Engineer: The target is a bacterial DUF1272 domain-containing protein, or possibly one domain of it: MALEMRERCQRCAWPLGPDDDAAYVCSYESTFCATCANELNGICTDCSGELVRRPRRVRKSSGAETPSQA

The starting minibinder is: SPKIKINLATATIEDLEKVIRENPEEIEAVEDAMSDEDLRRLDELVDAGDAEGVLDLGAAIQKKNPKLKDENQPAHQVLIHLLAKRAAAKAG

Predicted structure:
Amino acid sequence: MALEMRERCQRCAWPLGPDDDAAYVCSYESTFCATCANELNGICTDCSGELVRRPRRVRKSSGAETPSQA
Amino acid sequence: SPKIKINLATATIEDLEKVIRENPEEIEAVEDAMSDEDLRRLDELVDAGDAEGVLDLGAAIQKKNPKLKDENQPAHQVLIHLLAKRAAAKAG
Repeated sequence: MALEMRERCQRCAWPLGPDDDAAYVCSYESTFCATCANELNGICTDCSGELVRRPRRVRKSSGAETPSQA
Repeated sequence: SPKIKINLATATIEDLEKVIRENPEEIEAVEDAMSDEDLRRLDELVDAGDAEGVLDLGAAIQKKNPKLKDENQPAHQVLIHLLAKRAAAKAG
């Protein structure tokens, strides 16, 4: 199972591409931009767990054999 | 370091305008970091009522411009969200 790379902040809708370095997530993959994560003091509104920086995803160098699924 | 804290989920146009008035140096730096072409394109999207397009362009501008990241990201987002809300109001 791959980390779900949601493409918008769920709080303000700011676009967060999979290679964006300022996306934050909780353990259930609720996803926030850095500004909203800071406003929340690093606490997820859905689960009350910590928000941590989401790892950036790079494209695999072997080409696009598998379509991205949300 | 000073950071803008704002609830972007509930912020009104008035809330965003207040943040801009209270942070003039940060907003000037953000506007100065944008090209005239990018500013014109944002204006065109607002005039067209395209709120989602404003957010998409605002994020793209940030991605290509290091001056709009880190400390300046909140000020940039406040400006872009204000423009997106103005676009949404124009769309009805």

Analyst: All structures and changes in binding here are computed, and none is confirmed by measurement.

Engineer: What is the expected effect of E52P+G58N? Both sit in binder helix 4, where Glu52 forms a salt bridge with the target's Arg8 and Gly58 grazes its Trp14.

Analyst: They are expected to diminish binding greatly, and no reliable complex emerges. Proline removes the charge and may disturb the helix, while asparagine may crowd the space glycine leaves. Either could be responsible.

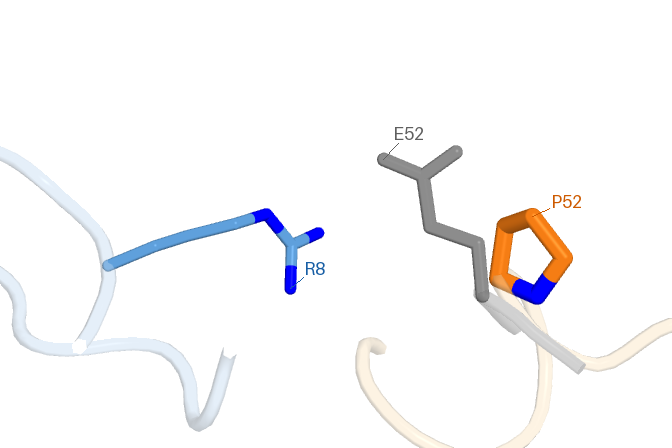
E52P laid onto the earlier design's pose near target Arg8, with the old side chain gray, the new one orange and target residues blue. Throughout, dashed lines are the polar contacts of just the one model drawn; the description keeps to bonds found in a majority of the models.

Engineer: What happens to affinity with L55D? Leu55, in the same helix, rests against the target's Ala13 and Trp14.

Analyst: Predicted affinity falls steeply, and the binder's placement is uncertain. Covering a charged aspartate with nonpolar neighbors probably costs it water without offering a partner in return.

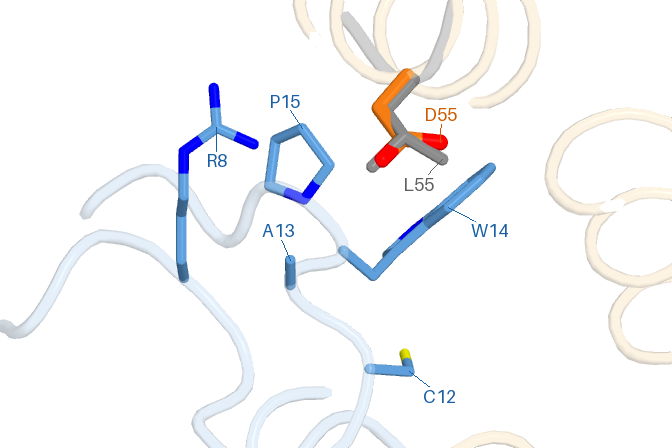
L55D with target Arg8, Cys12, Ala13, Trp14 and Pro15.

Engineer: How does binding shift with L8F+H76F? The binder's loop residue Leu8 touches target Cys12, Thr35 and Cys36, and His76 in helix 5 touches target Trp14.

Analyst: It shifts upward in the prediction, making this mutant the baseline. Phe8 keeps Cys12 and Thr35 but loses Cys36, and Phe76 stays against Trp14. Binder Lys69 also pairs with target Asp21, and binder Glu71 reaches target Ala34 and Asn38. A less polar ring may suit tryptophan, but this mutant alone cannot assign the credit.

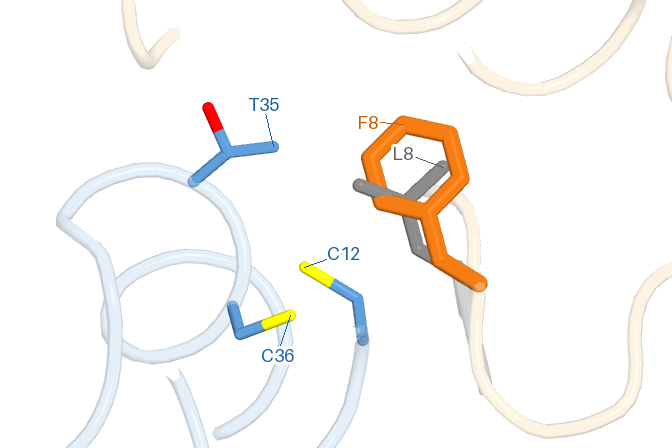
L8F with target Cys12, Thr35 and Cys36.

Engineer: What should Q77Y do? Gln77, in helix 5, lies against target Trp14 and Thr35 and hydrogen-bonds to the threonine.

Analyst: It is expected to diminish binding sharply. Tyrosine touches both residues but hydrogen-bonds to Trp14 instead, and binder Phe8 leaves target Cys12. The rigid ring may fit only by displacing its neighbors.

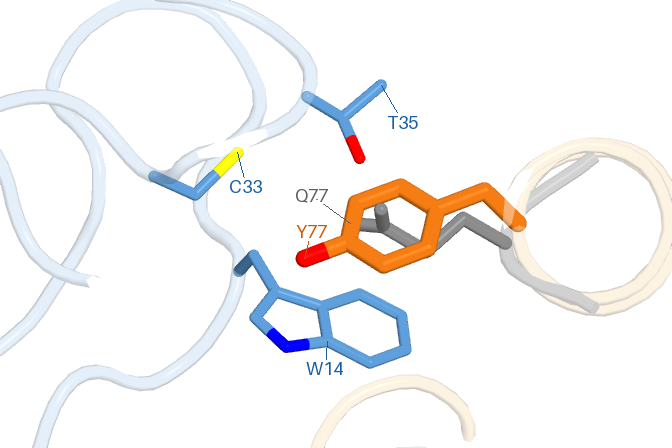
Q77Y with target Trp14, Cys33 and Thr35.

Engineer: What happens with N7D? The binder's loop residue Asn7 hydrogen-bonds to target Arg11.

Analyst: Predicted affinity falls. Asp7 makes a salt bridge with Arg11, and binder Lys5 gains one with target Glu39 while losing its hydrogen bond to target Asn41. The contacts don't clearly explain the drop, though exposed charge pairs often gain little over contact with water.

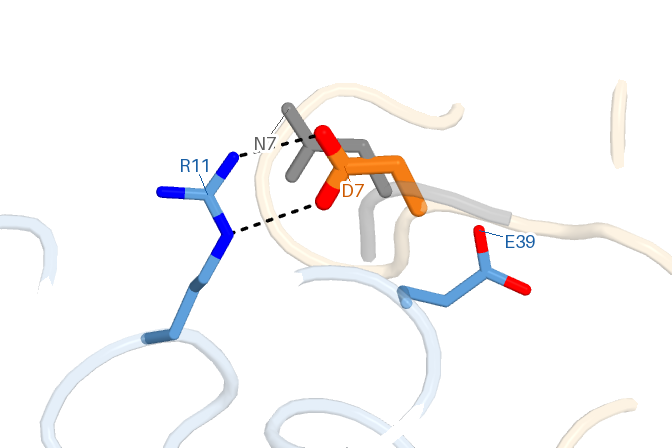
N7D with target Arg11 and Glu39.

Engineer: Does binding shift with Q77M, replacing the glutamine that meets target Trp14 and Thr35?

Analyst: The predicted shift is downward. Methionine keeps Trp14 but loses Thr35, which hydrogen-bonds to binder Gln73 instead. Binder Phe8 and Glu71 also lose contacts. Similar length apparently cannot replace the amide's polar tip.

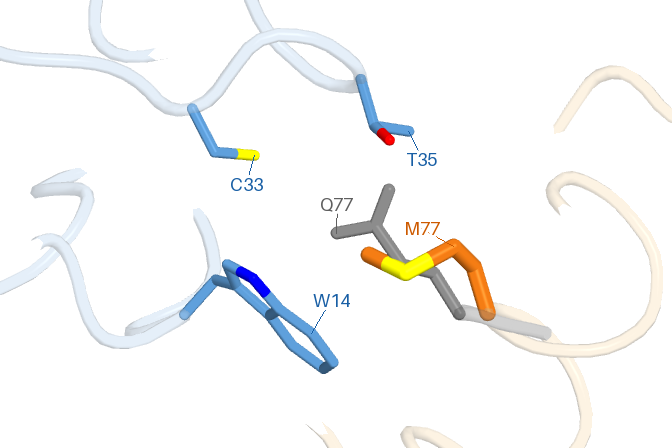
Q77M with target Trp14, Cys33 and Thr35.

Engineer: What is expected of F8A+P74D? Phe8 covers target Cys12 and Thr35, and Pro74 in helix 5 also leans on Thr35.

Analyst: Much weaker binding is expected. Ala8 only brushes target Cys12 and Glu39, Asp74 makes no lasting contact, and binder Lys63 loses its salt bridge to target Asp19. Both substitutions remove nonpolar surface around Thr35, so both may contribute.

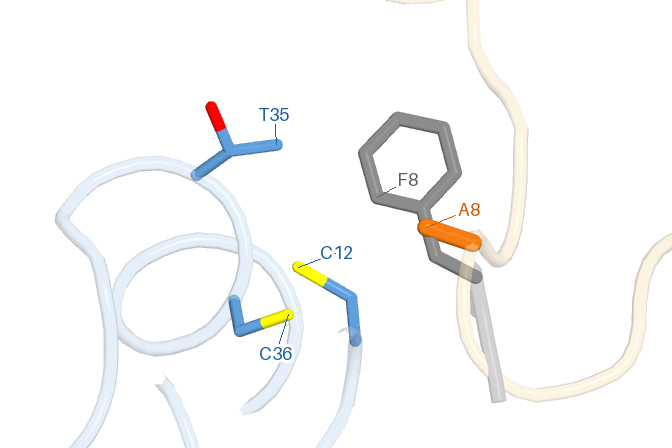
F8A with target Cys12, Thr35 and Cys36.

Engineer: What happens to affinity with E52L+E71D? Glu52 pairs with target Arg8. Glu71, in a loop, touches target Ala34 and Asn38, with a backbone hydrogen bond to the latter.

Analyst: Modelled affinity falls. Leu52 hardly reaches Arg8, Asp71 has no stable partner, and binder Asn72 loses its hydrogen bond to Asn38. The missing charge, the shorter reach or both could account for it.

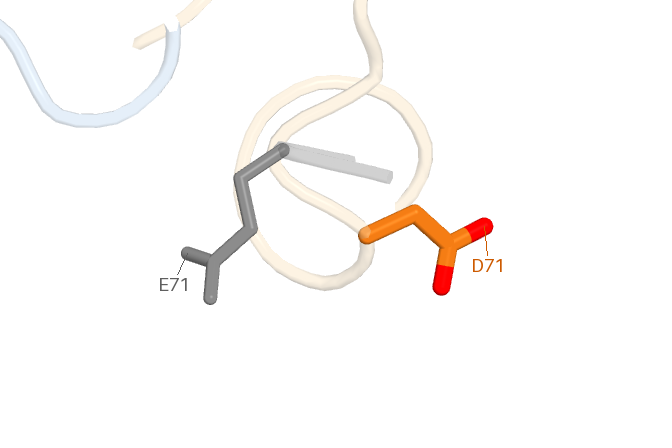
E71D with the old binder laid onto the new pose and no target residue close enough to be drawn.

Engineer: How does binding shift with I6F? The binder's loop residue Ile6 only skims target Glu39.

Analyst: It shifts far downward in the prediction. Phenylalanine also just skims Glu39, but binder Phe8 loses target Cys12, and binder Glu71 loses target Ala34 and Asn38. The ring may reshape the loop, disturbing contacts beyond its own.

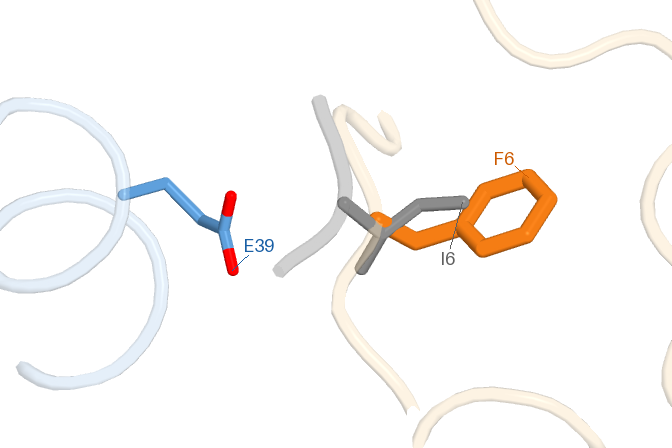
I6F with target Glu39.

Engineer: What is the expected effect of I6V, at that same light contact with target Glu39?

Analyst: Essentially none is expected, and the baseline keeps Ile6. Valine makes the same faint contact. Being compact and branched like isoleucine, it probably preserves the loop's shape.

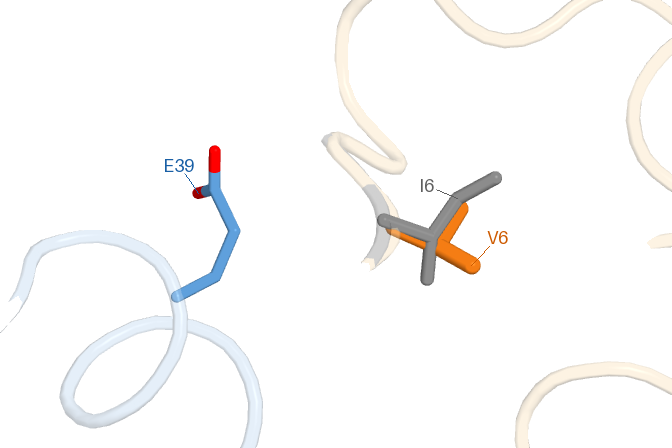
I6V with target Glu39.

Engineer: What happens with Q77D, where glutamine spans target Trp14 and Thr35?

Analyst: Predicted affinity falls steeply. Aspartate still hydrogen-bonds to Thr35 but no longer lies against Trp14. The hydrogen bond alone seems insufficient when the side chain is short and charged.

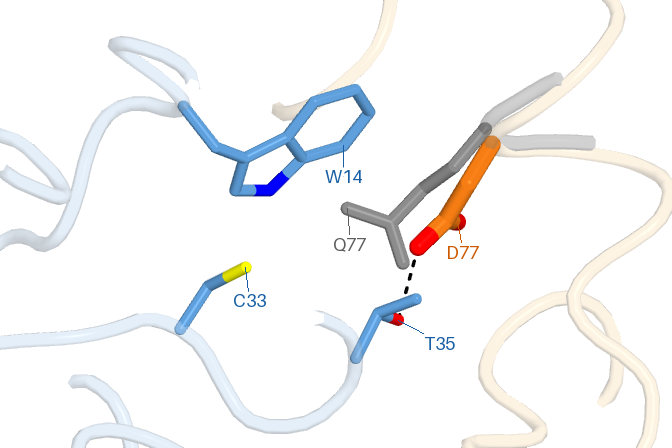
Q77D with target Trp14, Cys33 and Thr35.

Engineer: Does P74K shift binding? Pro74 rests on target Thr35.

Analyst: The computed shift is downward. Lysine scarcely meets Thr35, binder Glu52 loses its salt bridge to target Arg8, and binder Lys5 loses target Asn41. Proline's rigid ring may both supply contact and position this part of helix 5.

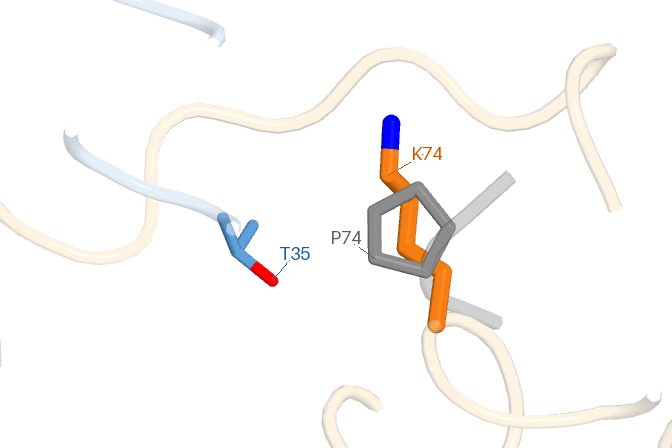
P74K with target Thr35.

Engineer: What should K3R+K5P do? In the binder's opening loop, Lys3 grazes target Asn38. Lys5 touches target Glu39 and hydrogen-bonds to Asn41 and the backbone of Asn38.

Analyst: They are expected to diminish binding. Arg3 gains a hydrogen bond to Asn38's backbone, but Pro5 makes no consistent contact. Proline cannot donate hydrogen bonds, a plausible cost, though the substitutions aren't separated.

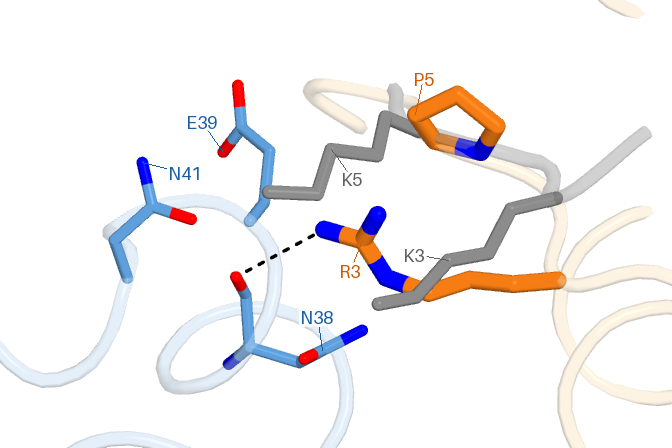
K3R and K5P with target Asn38, Glu39 and Asn41.

Engineer: What happens to affinity with Q77E, again replacing the amide beside target Trp14 and Thr35?

Analyst: Predicted affinity falls, even though glutamate keeps the Trp14 contact and the Thr35 hydrogen bond. Binder Lys5, Phe8 and Lys69 lose contacts elsewhere. Since the shape is nearly unchanged, charge is the likely problem. Together, these substitutions suggest a need for glutamine's length, polarity and neutrality at once.

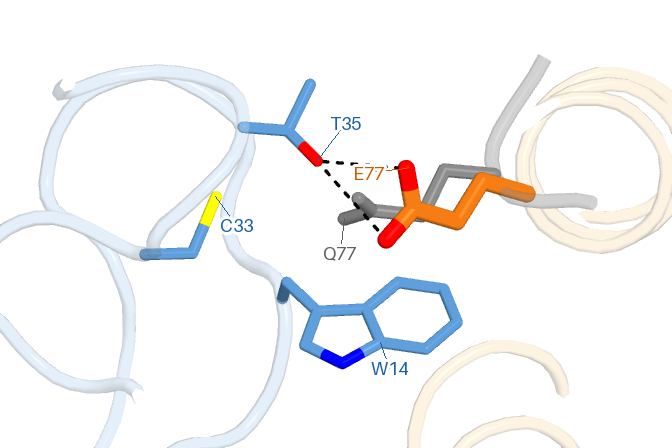
Q77E with target Trp14, Cys33 and Thr35.

Engineer: How does binding shift with F8M+L55W? Phe8 contacts target Cys12 and Thr35, and Leu55 contacts target Ala13 and Trp14.

Analyst: It shifts far downward in the model. Met8 keeps only Cys12. Trp55 extends its contact to target Arg8 and Pro15, but binder Glu52 loses Arg8 altogether. The large ring may displace that salt bridge, although methionine could share the blame.

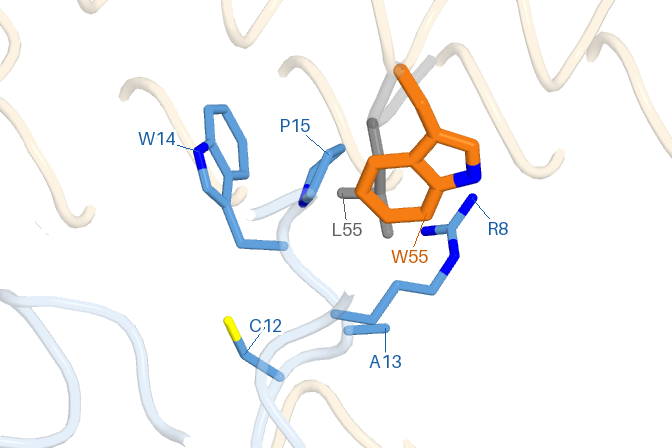
L55W with target Arg8, Cys12, Ala13, Trp14 and Pro15.

Engineer: What is the expected effect of E71L+F76L? Glu71 meets target Ala34 and Asn38, and Phe76 sits against target Trp14.

Analyst: They are expected to diminish binding. Leu71 keeps Ala34 but loses Asn38, and Leu76 no longer holds Trp14. Leucine may lack the ring's reach at position 76, but the polar contacts lost around position 71 could also matter.

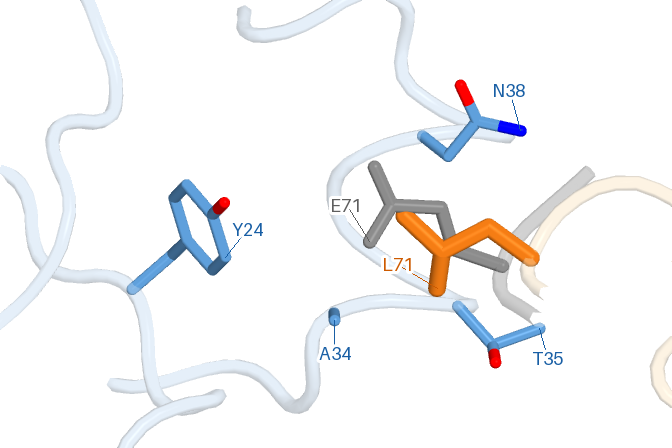
E71L with target Tyr24, Ala34, Thr35 and Asn38.

Engineer: What happens with F8L, which restores the original residue where Phe8 touches target Cys12 and Thr35?

Analyst: Predicted affinity rises, and this mutant becomes the baseline. Leu8 touches both and regains target Cys36, suggesting it fits better than a flat ring. Binder Glu71 and Asn72 lose their contacts, so those appear dispensable here. Only H76F now differs from the start, which credits it with the earlier predicted gain.

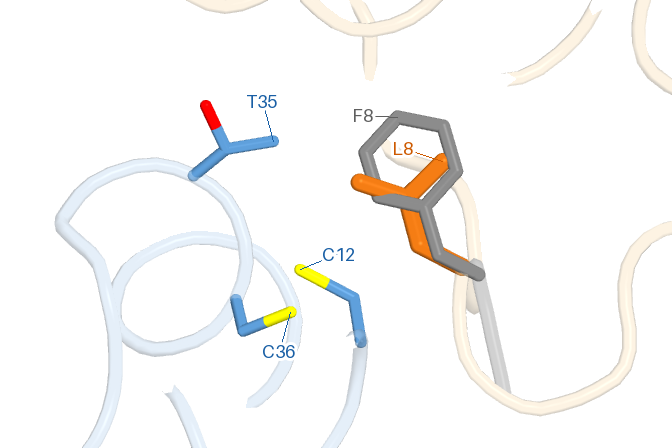
F8L with target Cys12, Thr35 and Cys36.

Engineer: Does binding shift with K63E? Lys63, in helix 4, forms a salt bridge with target Asp19.

Analyst: The predicted shift is far downward, with no dependable binding pose. Glutamate would face a like charge on an acidic target loop that also carries Asp20 and Asp21, so repulsion is the likely cause.

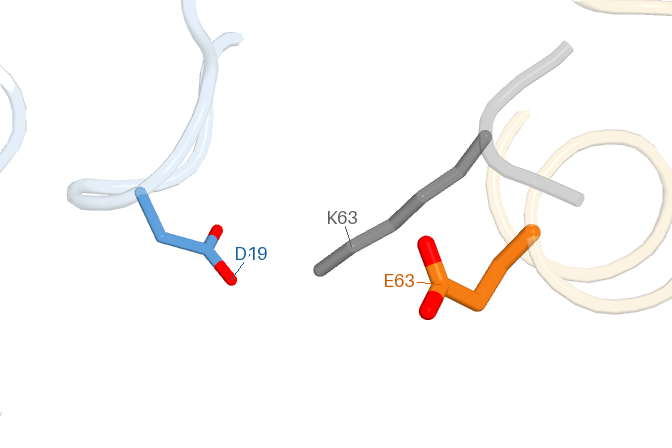
K63E with target Asp19.

Engineer: What is expected of A59L+Q77M? Ala59, in helix 4, nestles against target Trp14 and Pro15. Gln77 touches Trp14 and hydrogen-bonds to target Thr35.

Analyst: Much weaker binding is expected. Leu59 keeps both neighbors, but Met77 lacks the hydrogen bond, and binder Leu8 loses Thr35 too. Q77M alone has a milder predicted cost, so leucine may add crowding, though that comparison involves a different baseline.

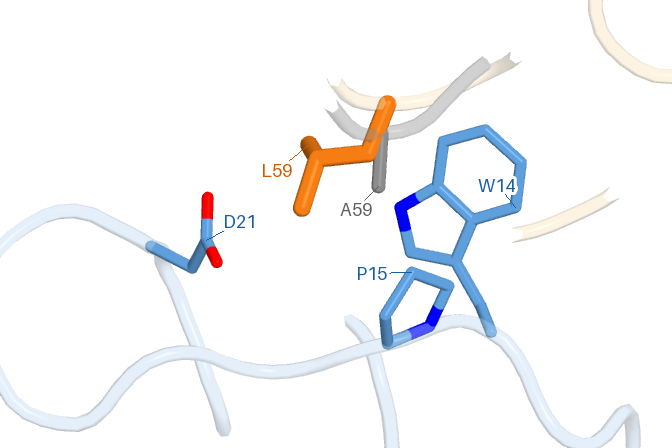
A59L with target Trp14, Pro15 and Asp21.

Engineer: Which design comes out best overall?

Analyst: The starting binder with only H76F, which has a confidently modelled interface and better predicted binding than the start: SPKIKINLATATIEDLEKVIRENPEEIEAVEDAMSDEDLRRLDELVDAGDAEGVLDLGAAIQKKNPKLKDENQPAFQVLIHLLAKRAAAKAG

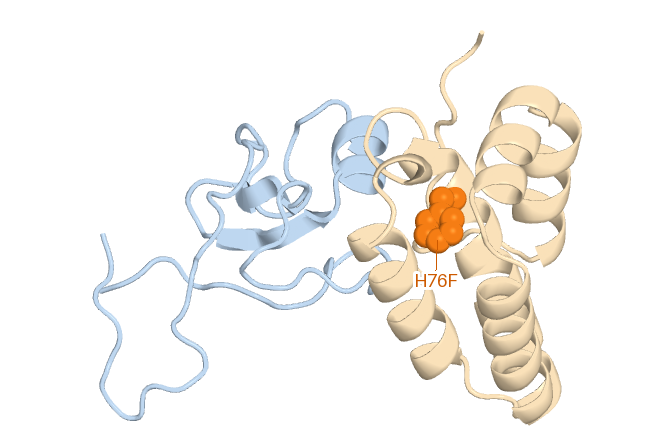
The final complex, with the target pale blue, the binder pale orange and the side chain that differs from the start as orange spheres.

Engineer: What does this target want from a binder?

Analyst: The predictions favor a close, largely nonpolar fit around the target's Trp14, supplied by binder Leu55, Ala59, Phe76 and Ile80. Phenylalanine is preferred to histidine at 76, while leucine at 55 and a small residue at 59 look safest. Binder Gln77 links Trp14 to target Thr35 with a neutral amide, and Pro74 nearby is worth keeping.

In the binder's opening loop, they favor Leu8 against target Cys12, Thr35 and Cys36, neutral Asn7 toward Arg11, Lys5 toward Asn38 and Asn41, and isoleucine or valine at 6. At the edges they favor complementary charges, with binder Glu52 and Asp56 facing target Arg8, and binder Lys63 facing target Asp19.

They disfavor acids at binder positions 7, 55, 63 and 77, and aromatic rings at 6, 8, 77 and possibly 55. An added contact or salt bridge is no assurance of better predicted binding, especially when existing ones give way.